User: The target is a bacterial enzyme of the catechol 2,3-dioxygenase-like lactoylglutathione lyase family, and the binder is an 81-residue minibinder.

Target sequence: MSQSLFLVTLLVDDYDRAKAFYCGALGFDCLQDEVQPEGKRWVVVKPKGGDGAAFLLAKAVNETQKAAIGNQTGGRVGFFLKTDDFARDHAAMLARGVRFLEQPRHEVYGTVAVFSDPYGNTFDLIRHAAPTAS

Starting binder: MSKKKAKKFVEDLTTEALKQFVKVLKEEGDYSEEELENFVKDLFAALGYEDYFEEYAEELIKKIEKFLKKLEEEEEEEEEQ

Predicted structure:
Amino acid sequence: MSQSLFLVTLLVDDYDRAKAFYCGALGFDCLQDEVQPEGKRWVVVKPKGGDGAAFLLAKAVNETQKAAIGNQTGGRVGFFLKTDDFARDHAAMLARGVRFLEQPRHEVYGTVAVFSDPYGNTFDLIRHAAPTAS
Amino acid sequence: MSKKKAKKFVEDLTTEALKQFVKVLKEEGDYSEEELENFVKDLFAALGYEDYFEEYAEELIKKIEKFLKKLEEEEEEEEEQ
Repeated sequence: MSQSLFLVTLLVDDYDRAKAFYCGALGFDCLQDEVQPEGKRWVVVKPKGGDGAAFLLAKAVNETQKAAIGNQTGGRVGFFLKTDDFARDHAAMLARGVRFLEQPRHEVYGTVAVFSDPYGNTFDLIRHAAPTAS
Repeated sequence: MSKKKAKKFVEDLTTEALKQFVKVLKEEGDYSEEELENFVKDLFAALGYEDYFEEYAEELIKKIEKFLKKLEEEEEEEEEQ
């Protein structure tokens, strides 16, 4: 089987403001930023070092899209950012001013904390628990 | 330029940020001197400050150790009540 979900659309109000957060504060790579007709841009940002999906930053252009900025999932956590080292990445994100909405929780499945982007989109930062040795 | 940012990062760390660092480290288990040094090294690399680890890491390590000791003293006082 050879399918994958490789881009997820993130509605934003401004390409450069969004890039500043995702690339600056979260440390994502900007893989593409290409000018398109009518002042649109194709902007792709991706977490470092993983094989998961990237974000396509899409500027909202009508009232329905603008109303969905920060609310693409109706108030539920919309995205899950996996890390291989929670302490390192949590500390680095705090140092860069990322807003965590809770103290870290240690669940059976791993360590997790919810953070927010400037639009109100919420993410789990999660490190899965190691398999139990027997 | 990155040198100034690394220095400012270490100098300007807030008590709240240090609390969060320490809480996560304690929940992950043993924080021996080697593990703490590795944490700070990995943090510097994540922030893009790896070239300045040798110059500024000791100050950050000392701040974390001082905060860990302070928290342990507070926990001991609470248990005695």

Where do they meet?

Expert: The site is the target's helix from Phe86 to Arg96, plus Gln103 and Pro104 in a loop and His106 on a strand. The binder approaches mainly with its second and third helices. Residues numbered 85 or higher are the target's; all mutations are the binder's. Every structure and outcome here is computed, with no binding measurements behind it.

User: Is predicted binding stronger or weaker with p.Phe21Met + p.Lys23Gln?

Expert: Stronger, so this candidate becomes the current lead. Phe21 lies against the target's Ala91 and Leu94, whereas the flexible Met21 keeps only Ala91. Position 23 grazes Gln103 either way. These contacts don't explain the gain.

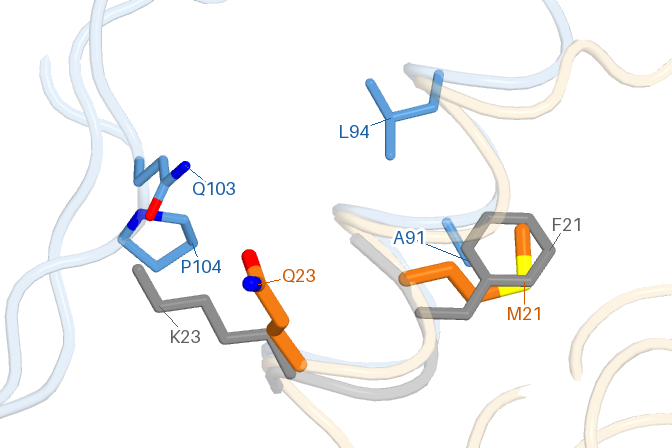
Close-up of p.Phe21Met + p.Lys23Gln with target Ala91, Leu94 and Gln103, showing old side chains in gray, new ones in orange and target residues in blue. In every panel, a dashed line is a polar contact in that particular model; the discussion ignores those that don't recur across predictions.

User: Is p.Glu27His + p.Phe39Ile an improvement or a regression on the current lead?

Expert: A large predicted regression. Glu27 rests on the target's His106, and Phe39 covers Ala87 and Ala91, but the candidate cannot be reliably placed. Isoleucine may lack the reach to cover those small alanines, though His27 could also be responsible.

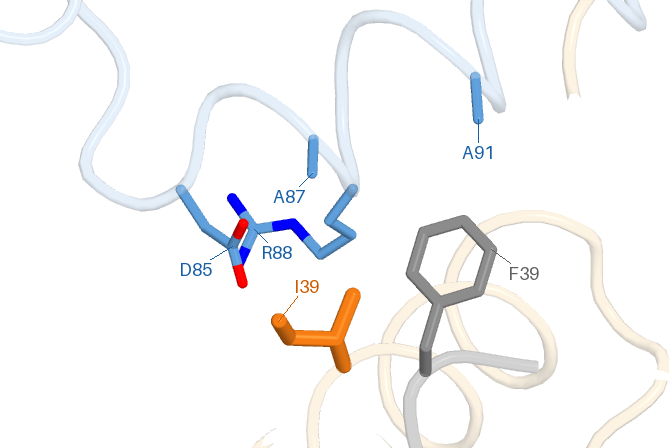
Close-up of p.Phe39Ile with target Ala87, Arg88 and Ala91.

User: Is p.Glu28Arg + p.Leu43Asp deleterious to binding?

Expert: Yes, severely so in the prediction. Glu28 only skims the target's Ala87, while Leu43 sits on Ala91 and Ala92. No dependable binding mode emerges, plausibly because aspartate brings a charge onto a nonpolar patch.

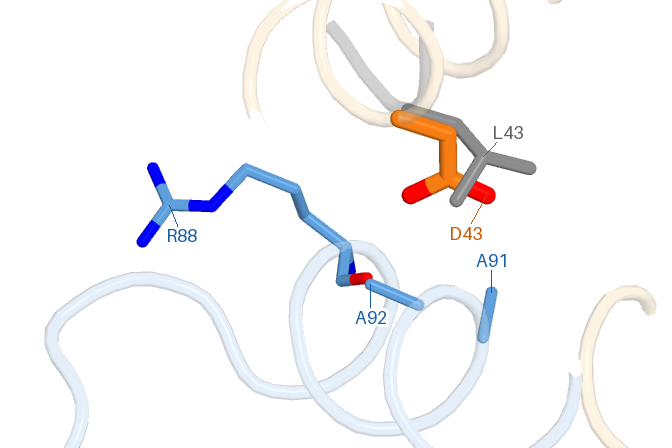
Close-up of p.Leu43Asp, overlaid on the current lead's pose, with target Ala91 and Ala92.

User: What's p.Leu25Phe + p.Ala46Leu likely to do to binding?

Expert: Likely diminish it greatly. Leu25 is marginal, near the target's Ala87, but Ala46 nestles against Arg88 and hydrogen-bonds to Arg96 through its backbone. The candidate's placement is uncertain; either larger side chain might crowd the fit.

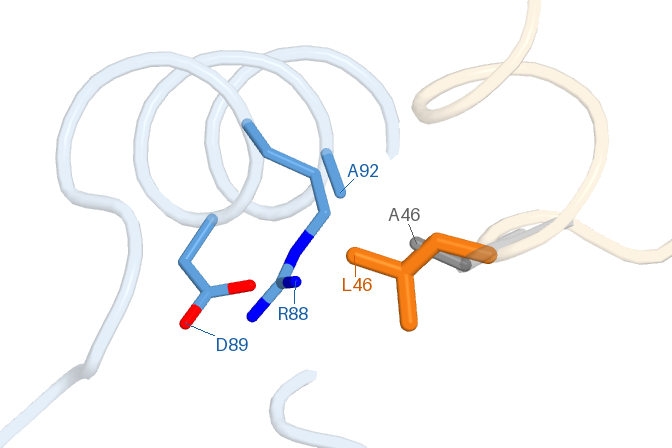
Close-up of p.Ala46Leu with target Arg88, Asp89 and Ala92.

User: How does p.Val22Ala + p.Glu27Ala alter the interaction?

Expert: It is predicted to enhance it, and both mutations join the current lead. Position 22 has no consistent target contact before or after, and Ala27 retains His106. Elsewhere, binder Leu13 gains Ala95, Ala17 gains Leu94, and Gln20 trades Leu94 for a hydrogen bond to His90, which Val24 leaves. The smaller side chains may let the binder settle differently.

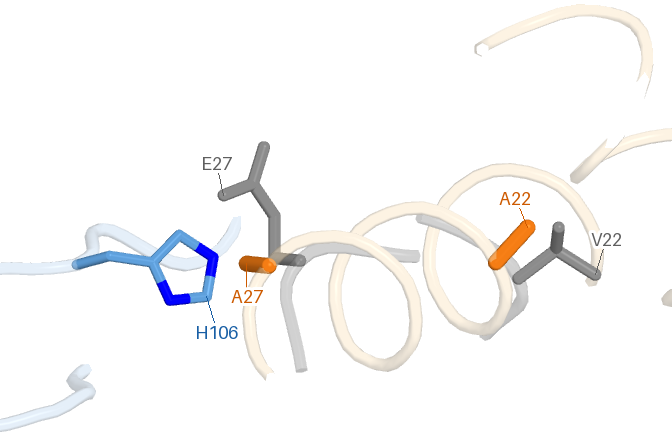
Close-up of p.Val22Ala + p.Glu27Ala with target His106.

User: Stronger or weaker with p.Asp42Leu + p.Leu43Asn?

Expert: Much weaker, as modelled. Asp42 touches the target's Arg88 but lies near the similarly negative Asp85. Leucine removes that charge, yet the candidate has no trustworthy pose. Polar Asn43 probably suits Ala91 and Ala92 poorly, masking any benefit.

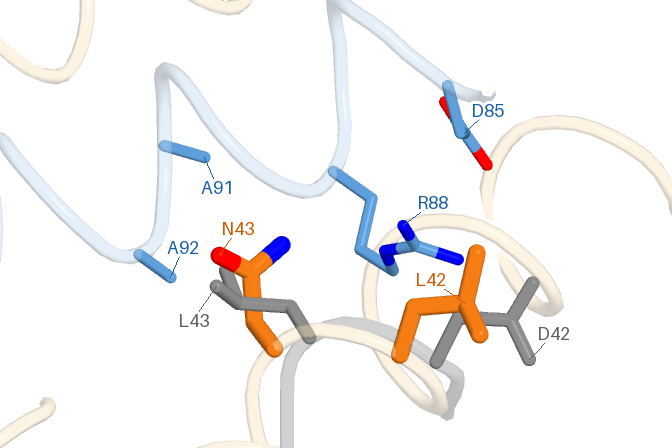
Close-up of p.Asp42Leu + p.Leu43Asn, overlaid on the current lead's pose, with target Asp85, Arg88, Ala91 and Ala92.

User: Would p.Ala17Val + p.Ala46Pro be an improvement or a regression?

Expert: A steep computed regression. Ala17 meets the target's Leu94, and Ala46 meets Arg88 and Arg96; the new arrangement is unresolved. Proline may distort the third helix where its backbone binds Arg96, and valine may crowd Leu94.

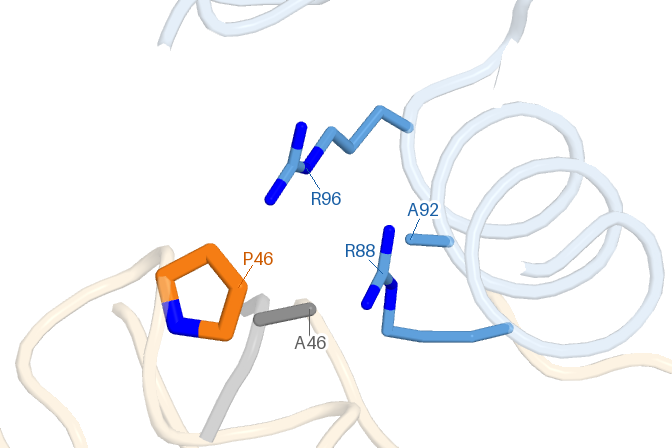
Close-up of p.Ala46Pro with target Arg88, Ala92 and Arg96.

User: Does p.Glu28Val + p.Leu43Ile harm binding?

Expert: Yes, the predicted harm is large. Val28 gives up glancing contacts with the target's Phe86 and Ala87. Ile43 keeps Ala91 but loses Ala92, although binder Gln20 regains Leu94. Isoleucine branches nearer the backbone than leucine, which may stop it spanning both alanines.

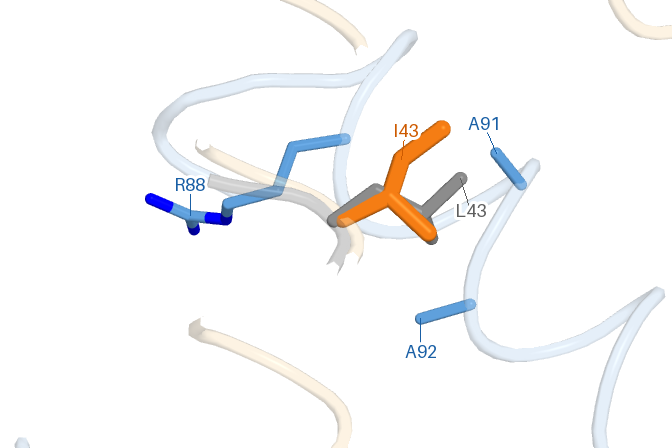
Close-up of p.Leu43Ile with target Ala91 and Ala92.

User: What is the likely effect of p.Gln23Arg + p.Leu47Ile?

Expert: A sharp drop in expected binding. Arg23 turns a faint touch on the target's Gln103 into a hydrogen bond. However, Leu47 lies across Ala92, Ala95 and Arg96, while Ile47 keeps Ala92 and only a backbone hydrogen bond to Arg96. The lost nonpolar coverage seems to outweigh the new bonds.

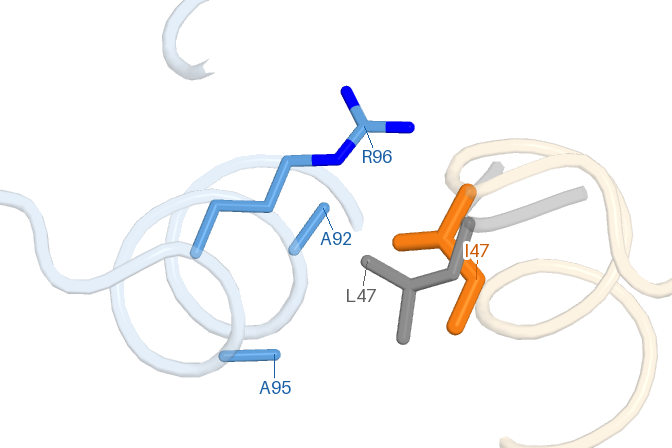
Close-up of p.Leu47Ile with target Ala92, Ala95 and Arg96.

User: State how p.Leu43Trp + p.Leu47Glu changes the interaction.

Expert: It is greatly diminished in the prediction. The two leucines cover the target's Ala91, Ala92, Ala95 and Arg96, and their replacements yield no credible docking. Tryptophan may be too bulky and glutamate too polar.

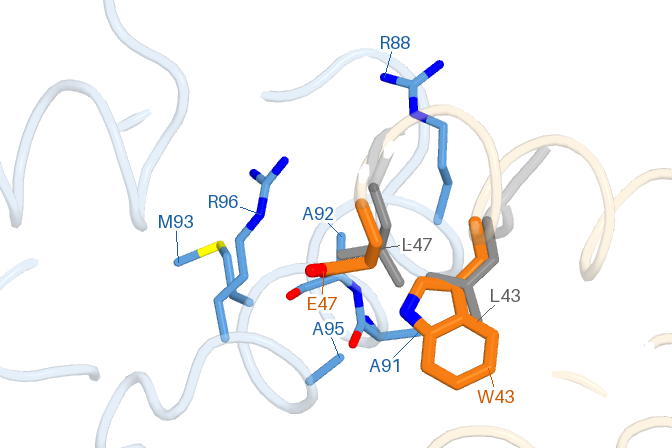
Close-up of p.Leu43Trp + p.Leu47Glu, overlaid on the current lead's pose, with target Ala91, Ala92, Ala95 and Arg96.

User: Which word fits p.Met21Trp + p.Leu43Met, stronger or weaker?

Expert: Weaker, by a wide computed margin. In the current lead, Met21 reaches both Ala91 and Leu94 of the target, and Leu43 shares Ala91. The candidate cannot be positioned with confidence. Both replacements are hydrophobic, so shape probably matters too.

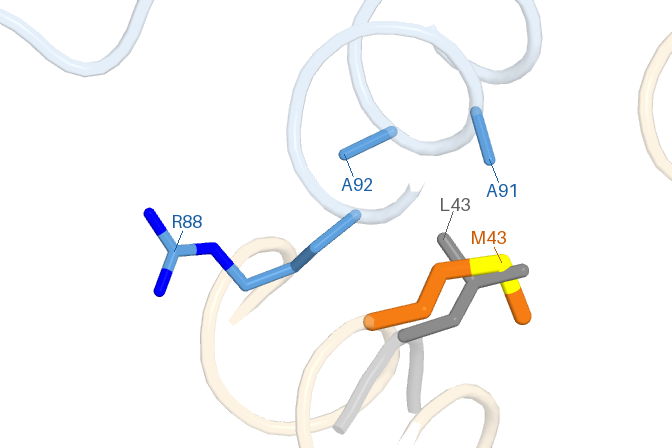
Close-up of p.Leu43Met with target Ala91 and Ala92.

User: Is p.Glu16Leu + p.Leu43Ile a step forward or back?

Expert: A long step back in predicted binding. Leu16 loses glutamate's slight contact with the target's Gln103, and Ile43 again misses Ala92. The same loss with a different partner casts suspicion on isoleucine.

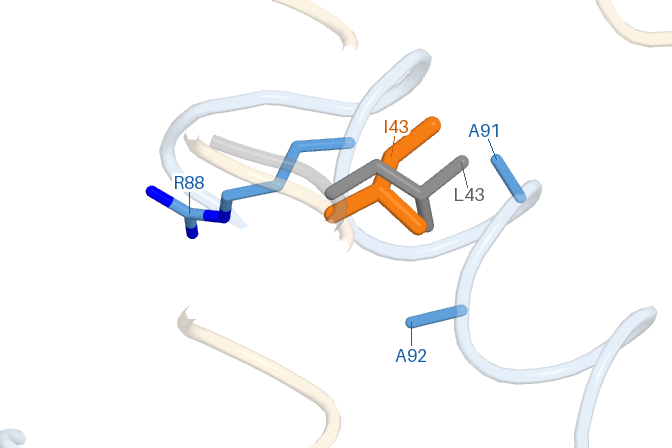
Close-up of p.Leu43Ile with target Arg88, Ala91 and Ala92.

User: Is p.Gln23Asp + p.Ala46Gly deleterious?

Expert: Yes, it is predicted to be very damaging. Asp23 no longer brushes the target's Gln103. Gly46 preserves the backbone bond to Arg96 but loses Arg88, and binder Ala17 leaves Leu94. Alanine's methyl group may both fill a small space and steady the helix.

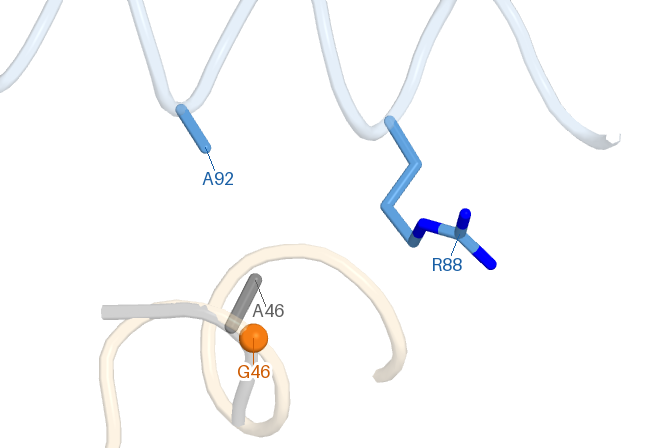
Close-up of p.Ala46Gly with target Arg88 and Ala92.

User: What's p.Asp42Arg + p.Leu43Ile likely to do?

Expert: Likely diminish binding. Arg42 replaces the repulsion from the target's Asp85 with a salt bridge and still touches Arg88. But Ile43 misses Ala92, and binder Phe39 loses Ala91. The decline is milder than with the other Ile43 candidates, so the salt bridge may partly compensate.

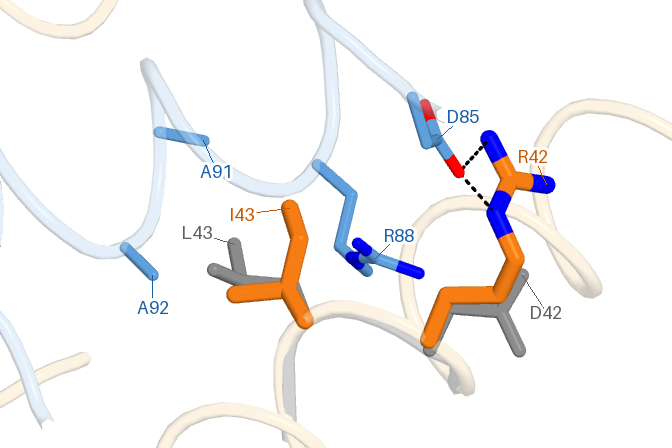
Close-up of p.Asp42Arg + p.Leu43Ile with target Asp85, Arg88, Ala91 and Ala92.

User: How does p.Phe9Met + p.Asp42Ser affect the interaction?

Expert: The modelled interaction is enhanced, making this the current lead. Met9 touches the target's Ala95 as Phe9 does. Ser42 keeps Arg88 while removing the negative charge beside Asp85. That relief is a plausible cause, although Met9 may contribute.

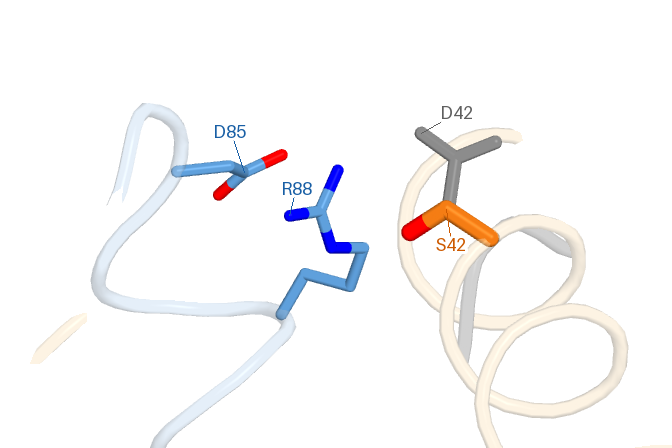
Close-up of p.Asp42Ser with target Asp85 and Arg88.

User: Is binding stronger or weaker with p.Leu13Ile + p.Leu47Asp?

Expert: Far weaker, by prediction. Position 13 keeps the target's Ala95. Asp47 forms a salt bridge with Arg96 but abandons Ala92 and Ala95. Binder Met9 also loses Ala95, Ser42 and Ala46 lose Arg88, and Glu28 nears the like-charged Asp85. The ion pair apparently cannot replace leucine's nonpolar fit.

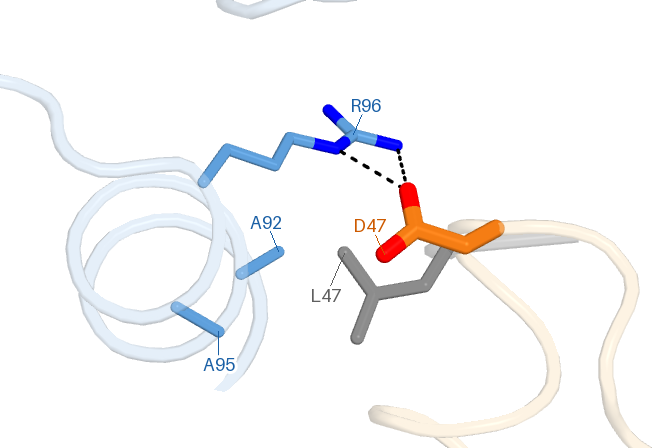
Close-up of p.Leu47Asp with target Ala92, Ala95 and Arg96.

User: Which design comes out best overall?

Expert: The one carrying p.Phe9Met + p.Phe21Met + p.Val22Ala + p.Lys23Gln + p.Glu27Ala + p.Asp42Ser. Its predicted binding is far better than the starting binder's, and its interface is modelled with confidence.

Final binder: MSKKKAKKMVEDLTTEALKQMAQVLKAEGDYSEEELENFVKSLFAALGYEDYFEEYAEELIKKIEKFLKKLEEEEEEEEEQ

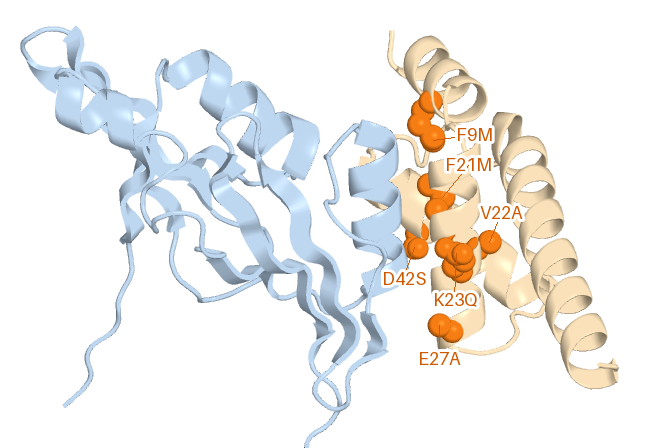
The whole final complex, with the target in pale blue, the binder in pale orange and side chains that differ from the start as orange spheres.

User: What does this target want from a binder?

Expert: The predictions favor close nonpolar coverage of its alanine-rich helix, though paired mutations leave individual contributions uncertain. On the binder's third helix, that means Leu43 over Ala91 and Ala92, Leu47 across Ala92, Ala95 and Arg96, Phe39 over Ala87 and Ala91, and a small Ala46 beside Arg88, its backbone bonded to Arg96. Neutral Ser42 suits the spot near Asp85.

Around that core, the favored design puts Met9 and Leu13 on Ala95, Ala17 and Met21 on Leu94, Val24 against Phe86, Ala87 and Pro104, and Ala27 on His106, with Gln20 hydrogen-bonded to His90.

The predictions argue against negative charge near Asp85, against bulk, proline or glycine at position 46, and against replacing Leu43 or Leu47, even with isoleucine or to gain a salt bridge.